Substitutions in a minibinder against an Acidobacteriota RNA 2',3'-cyclic phosphodiesterase

The target is an RNA 2',3'-cyclic phosphodiesterase from Acidobacteriota, possibly a single domain of the protein.

Target sequence: MRLFVAIDLPDSVKQQLEEIVTELSTCRADVRWVHSDSMHLTLKFLGNVAPQELVEIDRVLSRIVATTQPTQGRLRNVGSFPHLHRPRVLWIGVETDNGMLSSLQTDLDAALAKIRFSREDRRFRPHITLGRIRGNRRLSALREAVEKQSGHKAGSFKIEHLTLFESRQRRGSTRYTALTTHSFEVR

Starting binder, 64 residues: NKRRREEEEEEEELEALFKFLFALIRRYIEAIKSGDIETAIETLANILEIIEIIIIKIKRRKKQ

Backbone model:
């Protein structure tokens, strides 16, 4: 089973993200846009996991959320990787108070490494992928549309769960199944 | 205290296994409805492995 840990998004946030994608898509660049049902904020990839490993993963996630309080996430800035001149991935950033997502990701990464899931080498940059560029068609129009959105303050949402997802690739597309959801501690 | 803690841990593990089992059953049903036989077979294999783990844990609880 190919698994990853992510923040699942409320439907109201997915609707706001759909509106942003619709607006960006009017530039008619060659982009494969992410469907809203596939939008999430990934914290850790686990790769291939055997069913016998699921209990220990679930225990780690339950321990992490027991010391984590809900916070507000804010959608901020549409951008691109690696950079706007030659974009490959379009994203929207997520900000939280006191770097909560970065702290959560650090704790999760360390705890899962004690099982067998190697630590991430890359700096964590909290974001939601909007689309992937397939070609150079109308790229200058895309850059202008992204720049117009770079100061965007989209809606806020409560971050109050961790979700363990399975991903499967079928006929060139990726599909996701939520296996477990872990609620943060409410005080 | 050690015995009580072990019973609580076993109960938590069993609850987690049932959560995974129900999620995979839903996925199996969706795969069957969509005609995705490859996914259905893979999902069923995972369901059976989880059921075996559950049975082993239940048998251990009966000895107590």
């Amino acid at each position: 089973m190919r698994l990853f840990v992510a923040i699942d998004l409320p439907d109201s946030v997915k609707q706001q993200l759909e509106e942003i994608v619709t607006e960006l898509s009017t530039c008619r660049a060659d982009v494969r846009w992410v469907h809203s049902d596939s939008m999430h904020l990934t914290l850790k990839f686990l790769g291939n996991v055997a069913p016998q490993e699921l209990v220990e993963i679930d225990r780690v996630l339950s321990r992490i959320v027991a010391t984590t309080q809900p916070t507000q996430g804010r959608l901020r800035n549409v951008g691109s990787f690696p950079h706007l001149h030659r974009p490959r991935v379009l994203w929207i950033g997520v900000e939280t108070d006191n770097g909560m997502l970065s702290s959560l990701q650090t704790d999760l990464d360390a705890a899962l490494a004690k099982i067998r899931f190697s630590r991430e080498d890359r700096r964590f940059r909290p974001h939601i992928t909007l689309g992937r560029i397939r070609g150079n068609r109308r790229l200058s129009a895309l850059r202008e549309a992204v720049e117009k959105q770079s100061g965007h303050k989209a809606g806020s949402f409560k971050i109050e769960h961790l979700t363990l997802f399975e991903s499967r690739q079928r006929r060139g597309s990726t599909r996701y199944t939520a296996l477990t959801t872990h609620s943060f501690e409410v005080r | 205290n050690k015995r009580r803690r072990e019973e609580e841990e076993e109960e938590e593990e069993l609850e987690a296994l049932f959560k995974f089992l129900f999620a995979l059953i839903r996925r199996y049903i969706e795969a069957i409805k969509s005609g995705d036989i490859e996914t259905a077979i893979e999902t069923l294999a995972n369901i059976l492995e989880i059921i075996e783990i559950i049975i082993i844990k239940i048998k251990r609880r009966k000895k107590q």

All structures and effects described here are computed predictions, and none has been checked by experiment.

The first mutant combines E13I and T39E, and its engagement with the target likely fades. Binder E13, on helix 1, rests against target V55 and forms a salt bridge with target R59. Isoleucine keeps the V55 contact but has no charge to pair with R59. On helix 2, binder T39 trades its hydrogen bond to target R168 for a salt bridge with the same arginine. The new ion pair may not make up for the lost one, although the two effects cannot be separated. The starting design remains the parent sequence.

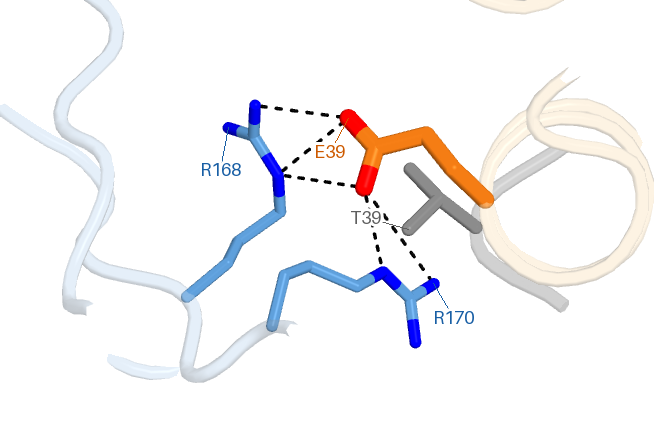
T39E beside target R168 and R170, with the old side chain in gray, the new one in orange and target residues in blue. Here and below, any dashes link polar atoms that lie close in one sampled model; a bond that most other predictions lack is treated as absent in the text.

With L17M and E42Q, interaction with the target is predicted to be disfavoured. Methionine at position 17 of helix 1 lies against target V55 just as leucine does. The visible change is on helix 2, where binder E42 forms a salt bridge with target R168 and the neutral glutamine finds no stable partner. Losing that charge is a plausible cause, though the more flexible methionine may contribute. Neither substitution is kept.

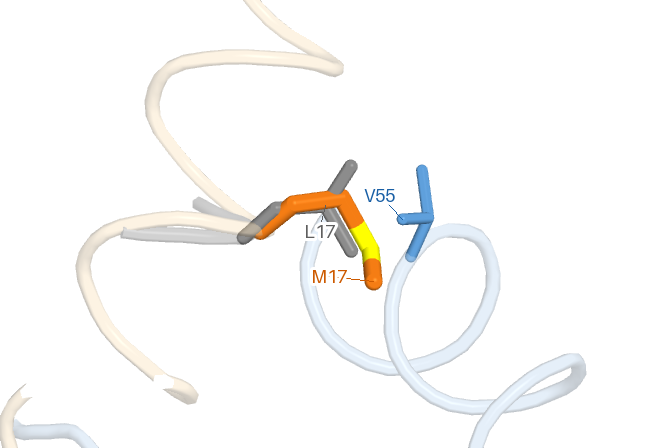
L17M next to target V55.

F20M is probably a far looser binder than the parent sequence. Binder F20 projects from helix 1 into a largely hydrophobic patch formed by target L54, D58, L164, L179 and T180. With methionine there, the binder can no longer be placed on the target with confidence. Methionine is also nonpolar, so the patch seems to need the shape of a flat, rigid ring as well. F20 stays.

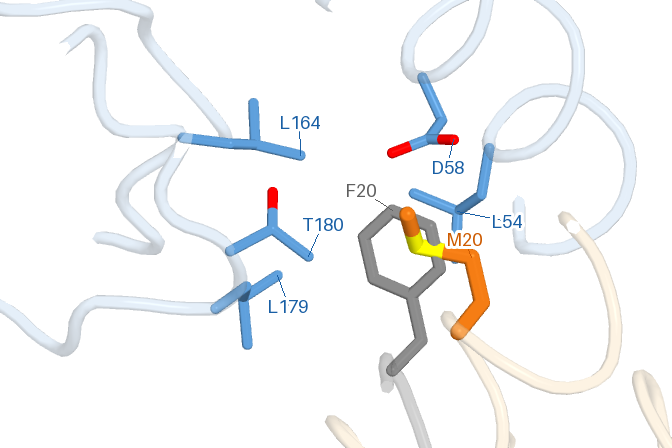
F20M among target L54, D58, L164, L179 and T180.

Together, R27V and I50F compromise predicted affinity. Binder R27, on helix 1, hydrogen bonds to target T177 and lies against both T177 and the like-charged R168. Valine retains only the packing against T177. On helix 2, I50 just grazes target P51 and L54, whereas phenylalanine presses against both. Other contacts rearrange too: binder D36 and T43 pick up target R175 and R168, A16 moves from target D58 to V55, and F20 loses target L179. The larger ring may be nudging F20 out of position, but neither substitution is tested alone, and both are dropped.

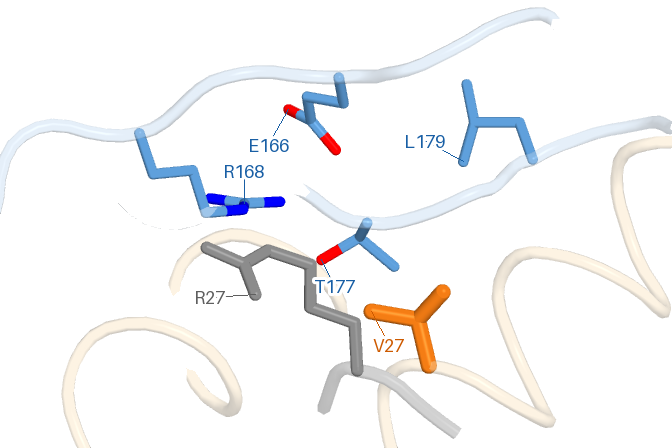
R27V with target E166, R168, T177 and L179.

E13D is expected to raise affinity. Aspartate keeps both the packing against target V55 and the salt bridge with target R59, while binder K19 loses its salt bridge with target D58 and its packing against T180. These contacts do not explain the gain, though a shorter acid might hold the ion pair with less loss of flexibility. This mutant becomes the parent sequence.

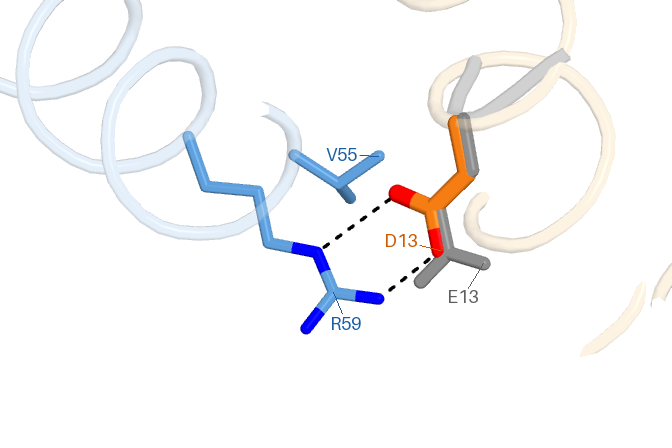
E13D beside target V55 and R59.

With E38R and E42R present, the binder's hold on the target is predicted to loosen sharply. In the parent sequence, these helix 2 glutamates face a basic part of the target: E42 pairs with R168, and E38 lightly brushes R168 and R170. In the mutant the binder shifts, leaving its R38 without a stable contact and its R42 hydrogen bonded to target H161. Repulsion from the target's arginines is the likely reason, and both substitutions are discarded.

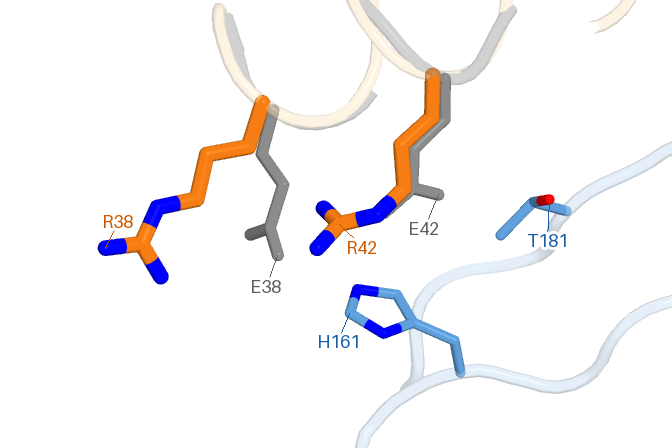
E42R and E38R near target H161 and T181, with the old binder superimposed on the new pose.

Engagement likely falls steeply in the mutant carrying L17D and D36E, for which no reliable binding mode emerges. In the parent sequence, L17 covers target V55, and D36, in the loop between the helices, forms a salt bridge with target R170. Glutamate preserves the loop's charge, whereas aspartate at 17 would put a charge against a nonpolar side chain. That makes L17D the stronger suspect, without clearing D36E. The parent sequence is unchanged.

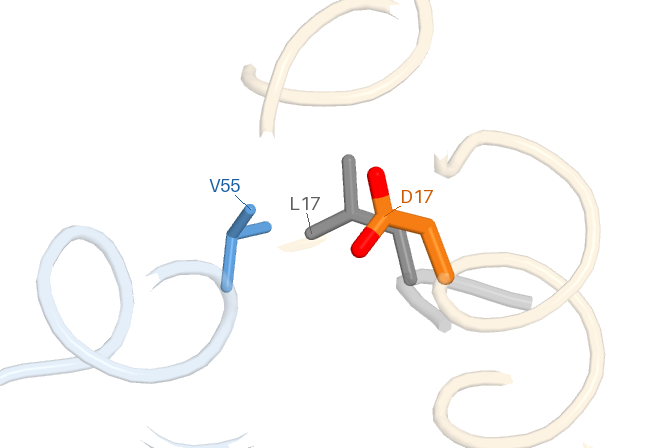
L17D and target V55, with the mutant superimposed on the earlier design's pose.

Under K19E and D36Y, the modelled interaction is disfavoured, and the binder adopts a different pose. Binder K19, on helix 1, only skims target L179 and T180, and its replacement makes just a glancing contact with target V55. Tyrosine at 36 gives up the salt bridge with target R170 and gains no lasting contact. The loop may need its acid as an anchor, though the charge reversal at 19 could also move the binder. Neither is carried forward.

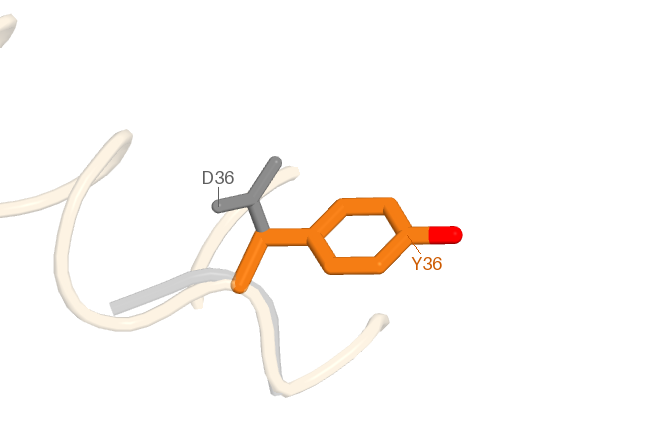
D36Y, with the old binder superimposed on the new pose and no target residue near enough to draw.

T43Q probably binds much more loosely than the parent sequence. Binder T43, on helix 2, has no consistent contact with the target. The longer glutamine reaches target E166 and forms a hydrogen bond, while binder I53 loses its packing against target P51. These small changes do not account for so large a drop, but they show that an added hydrogen bond need not improve a design. T43 is retained.

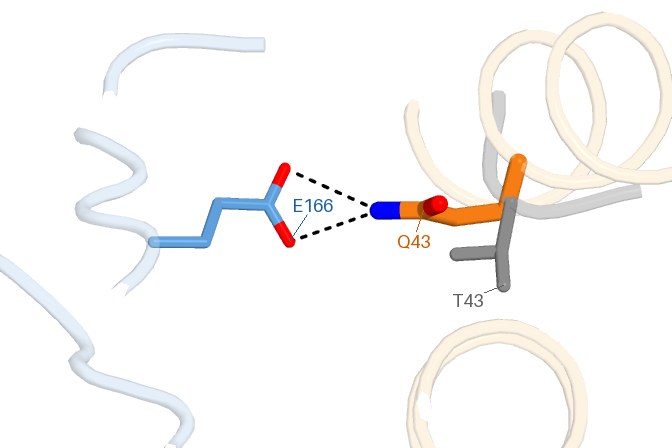
T43Q and target E166.

The pair E38Y and E42W compromises computed affinity. Neither aromatic side chain settles against the target, and the pose shifts. The salt bridge from binder E42 to target R168 disappears, as does E38's light contact with R168 and R170. Aromatic rings can stack on arginines, but here they appear to be a poor substitute for negative charge. Both glutamates stay.

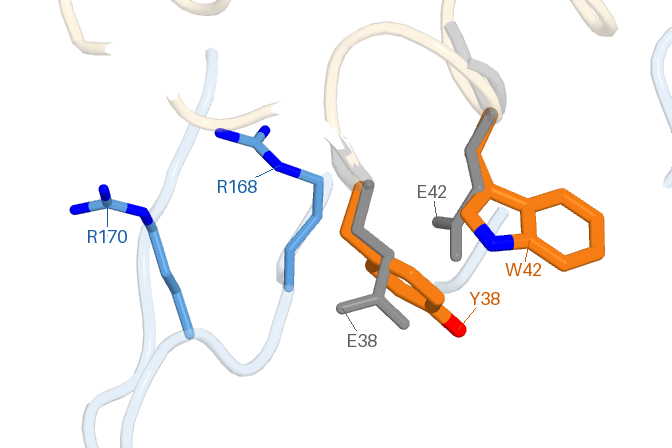
E42W and E38Y with target R168 and R170.

E9Q and A16R, both on helix 1, together raise predicted affinity. Binder A16 simply rests against target D58. Arginine there forms a salt bridge with D58, hydrogen bonds to its backbone and to target S62, and lies along D58 and R59. Binder E9 has no regular partner, and Q9 only brushes target R59. The new network suggests that R16 supplies most of the gain, although it is not tested alone. Both substitutions join E13D in the parent sequence.

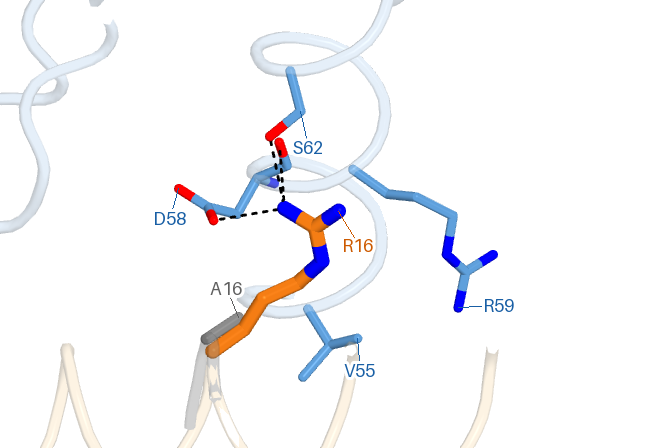
A16R with target V55, D58, R59 and S62.

When T43Q is added to this new parent sequence, the binder's hold is predicted to loosen. Glutamine again hydrogen bonds to target E166, and binder T39 and N46 gain contacts with target R168 and P51, respectively. Helix 1 gives ground, however: R16 loses its hydrogen bond to the backbone of target D58, F20 loses target L179, and R27 no longer lies against target R168. Fitting a longer side chain at 43 may unsettle contacts elsewhere, which would agree with its earlier result. The substitution is again dropped.

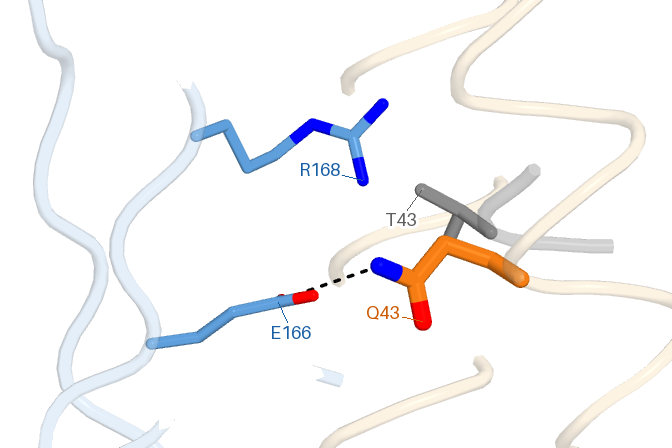
T43Q with target E166 and R168.

With L17F and F20Y, engagement with the target likely fades. F17 contacts target V55 as leucine does. Y20 stays in the hydrophobic patch and hydrogen bonds to target D58 and T180, but no longer rests on L179. Binder A23 also loses L179, and R16 loses its hydrogen bonds to target S62 and the D58 backbone. New packing by binder R16, K19 and N46 evidently does not compensate. Either the hydroxyl or the extra bulk at 17 could be reseating helix 1, and neither substitution is kept.

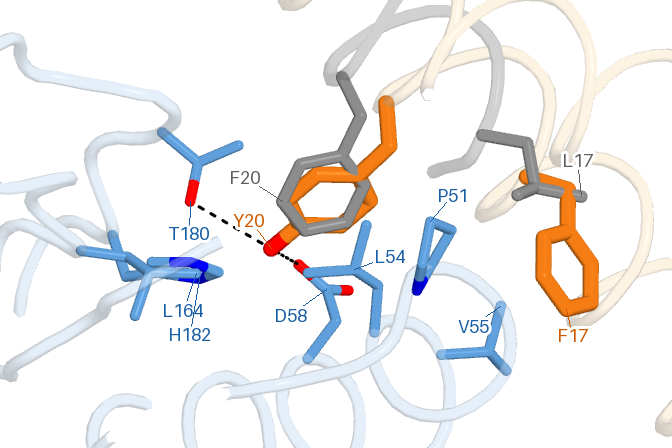
F20Y and L17F with target P51, L54, V55, D58, L164, T180 and H182.

R27A and I56K together boost predicted affinity. In this parent sequence, binder R27 forms a salt bridge with target E166 and lies on T177, but it also presses against the positively charged R168. Alanine keeps only the T177 contact, and binder L24 now packs against target L179. Position 56, on helix 2, has no stable target contact as either residue. Relief of charge repulsion may help, but R27V also removes that charge and fares worse alongside I50F, so the smaller side chain or the accompanying substitution must matter too. Both substitutions enter the parent sequence.

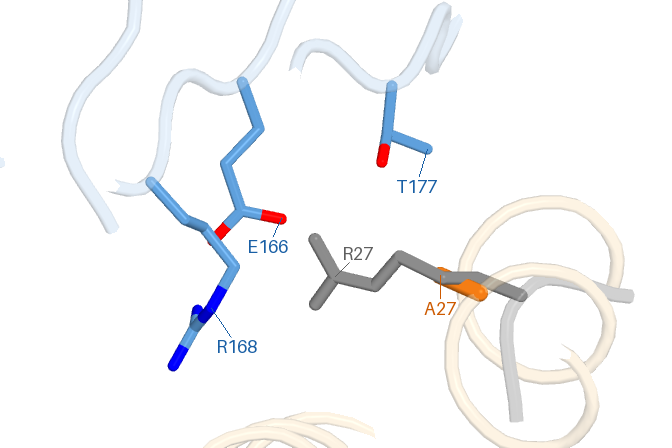
R27A with target E166, R168 and T177.

F20W is predicted to lower affinity greatly. Tryptophan still contacts target L54, L164, L179 and T180 and adds a hydrogen bond to the L54 backbone, but it loses phenylalanine's contact with D58. Binder R16 loses its hydrogen bond to the D58 backbone and sits close to the like-charged target R59, while binder L24 comes off target L179. The larger ring seems too big to fit without displacing its neighbours. F20 is retained.

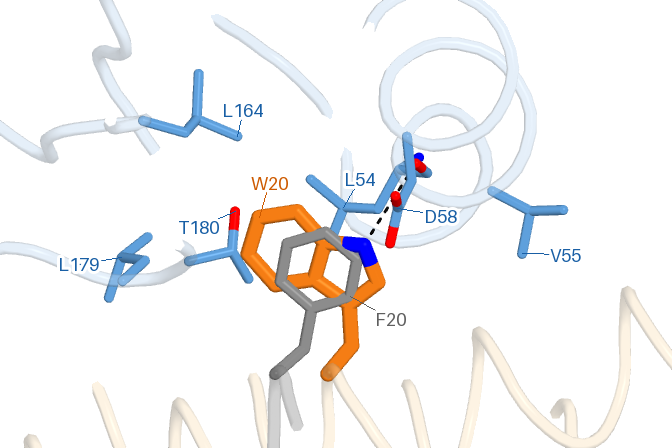
F20W among target L54, V55, D58, L164, L179 and T180.

The best design overall carries E9Q, E13D, A16R, R27A and I56K. It is predicted to bind far better than the starting design, with a confidently modelled interface.

Final binder: NKRRREEEQEEEDLERLFKFLFALIRAYIEAIKSGDIETAIETLANILEIIEIIIKKIKRRKKQ

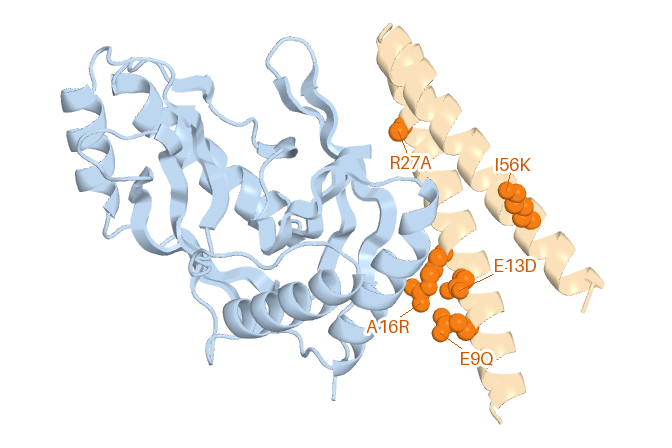
The final complex, with the target in pale blue, the binder in pale orange and side chains that differ from the start as orange spheres.

Against this target, the predictions favour an interface built around phenylalanine at binder position 20, seated among target L54, D58, L164, L179 and T180. Nonpolar neighbours support it, with L17 on target V55 and A23 and L24 on target L179. They also favour aspartate at 13 to pair with target R59, arginine at 16 to engage target D58 and S62, and probably a small neutral residue at 27 against target T177. Acids at 36, 38 and 42 appear to suit the region around target R168 and R170, although those positions are only changed in pairs and E42's salt bridge is not evident in the final model. Binder N46 rests on target M1, while E49, I50 and I53 cover target P51 and Q52.

The predictions argue against methionine or tryptophan at 20 and glutamine at 43. On the weaker evidence of paired substitutions, they also argue against tyrosine at 20, a charge at 17, and basic or aromatic replacements for the acids facing the target's arginines. New hydrogen bonds appear to be of little value when they disturb the contacts around binder F20 and R16.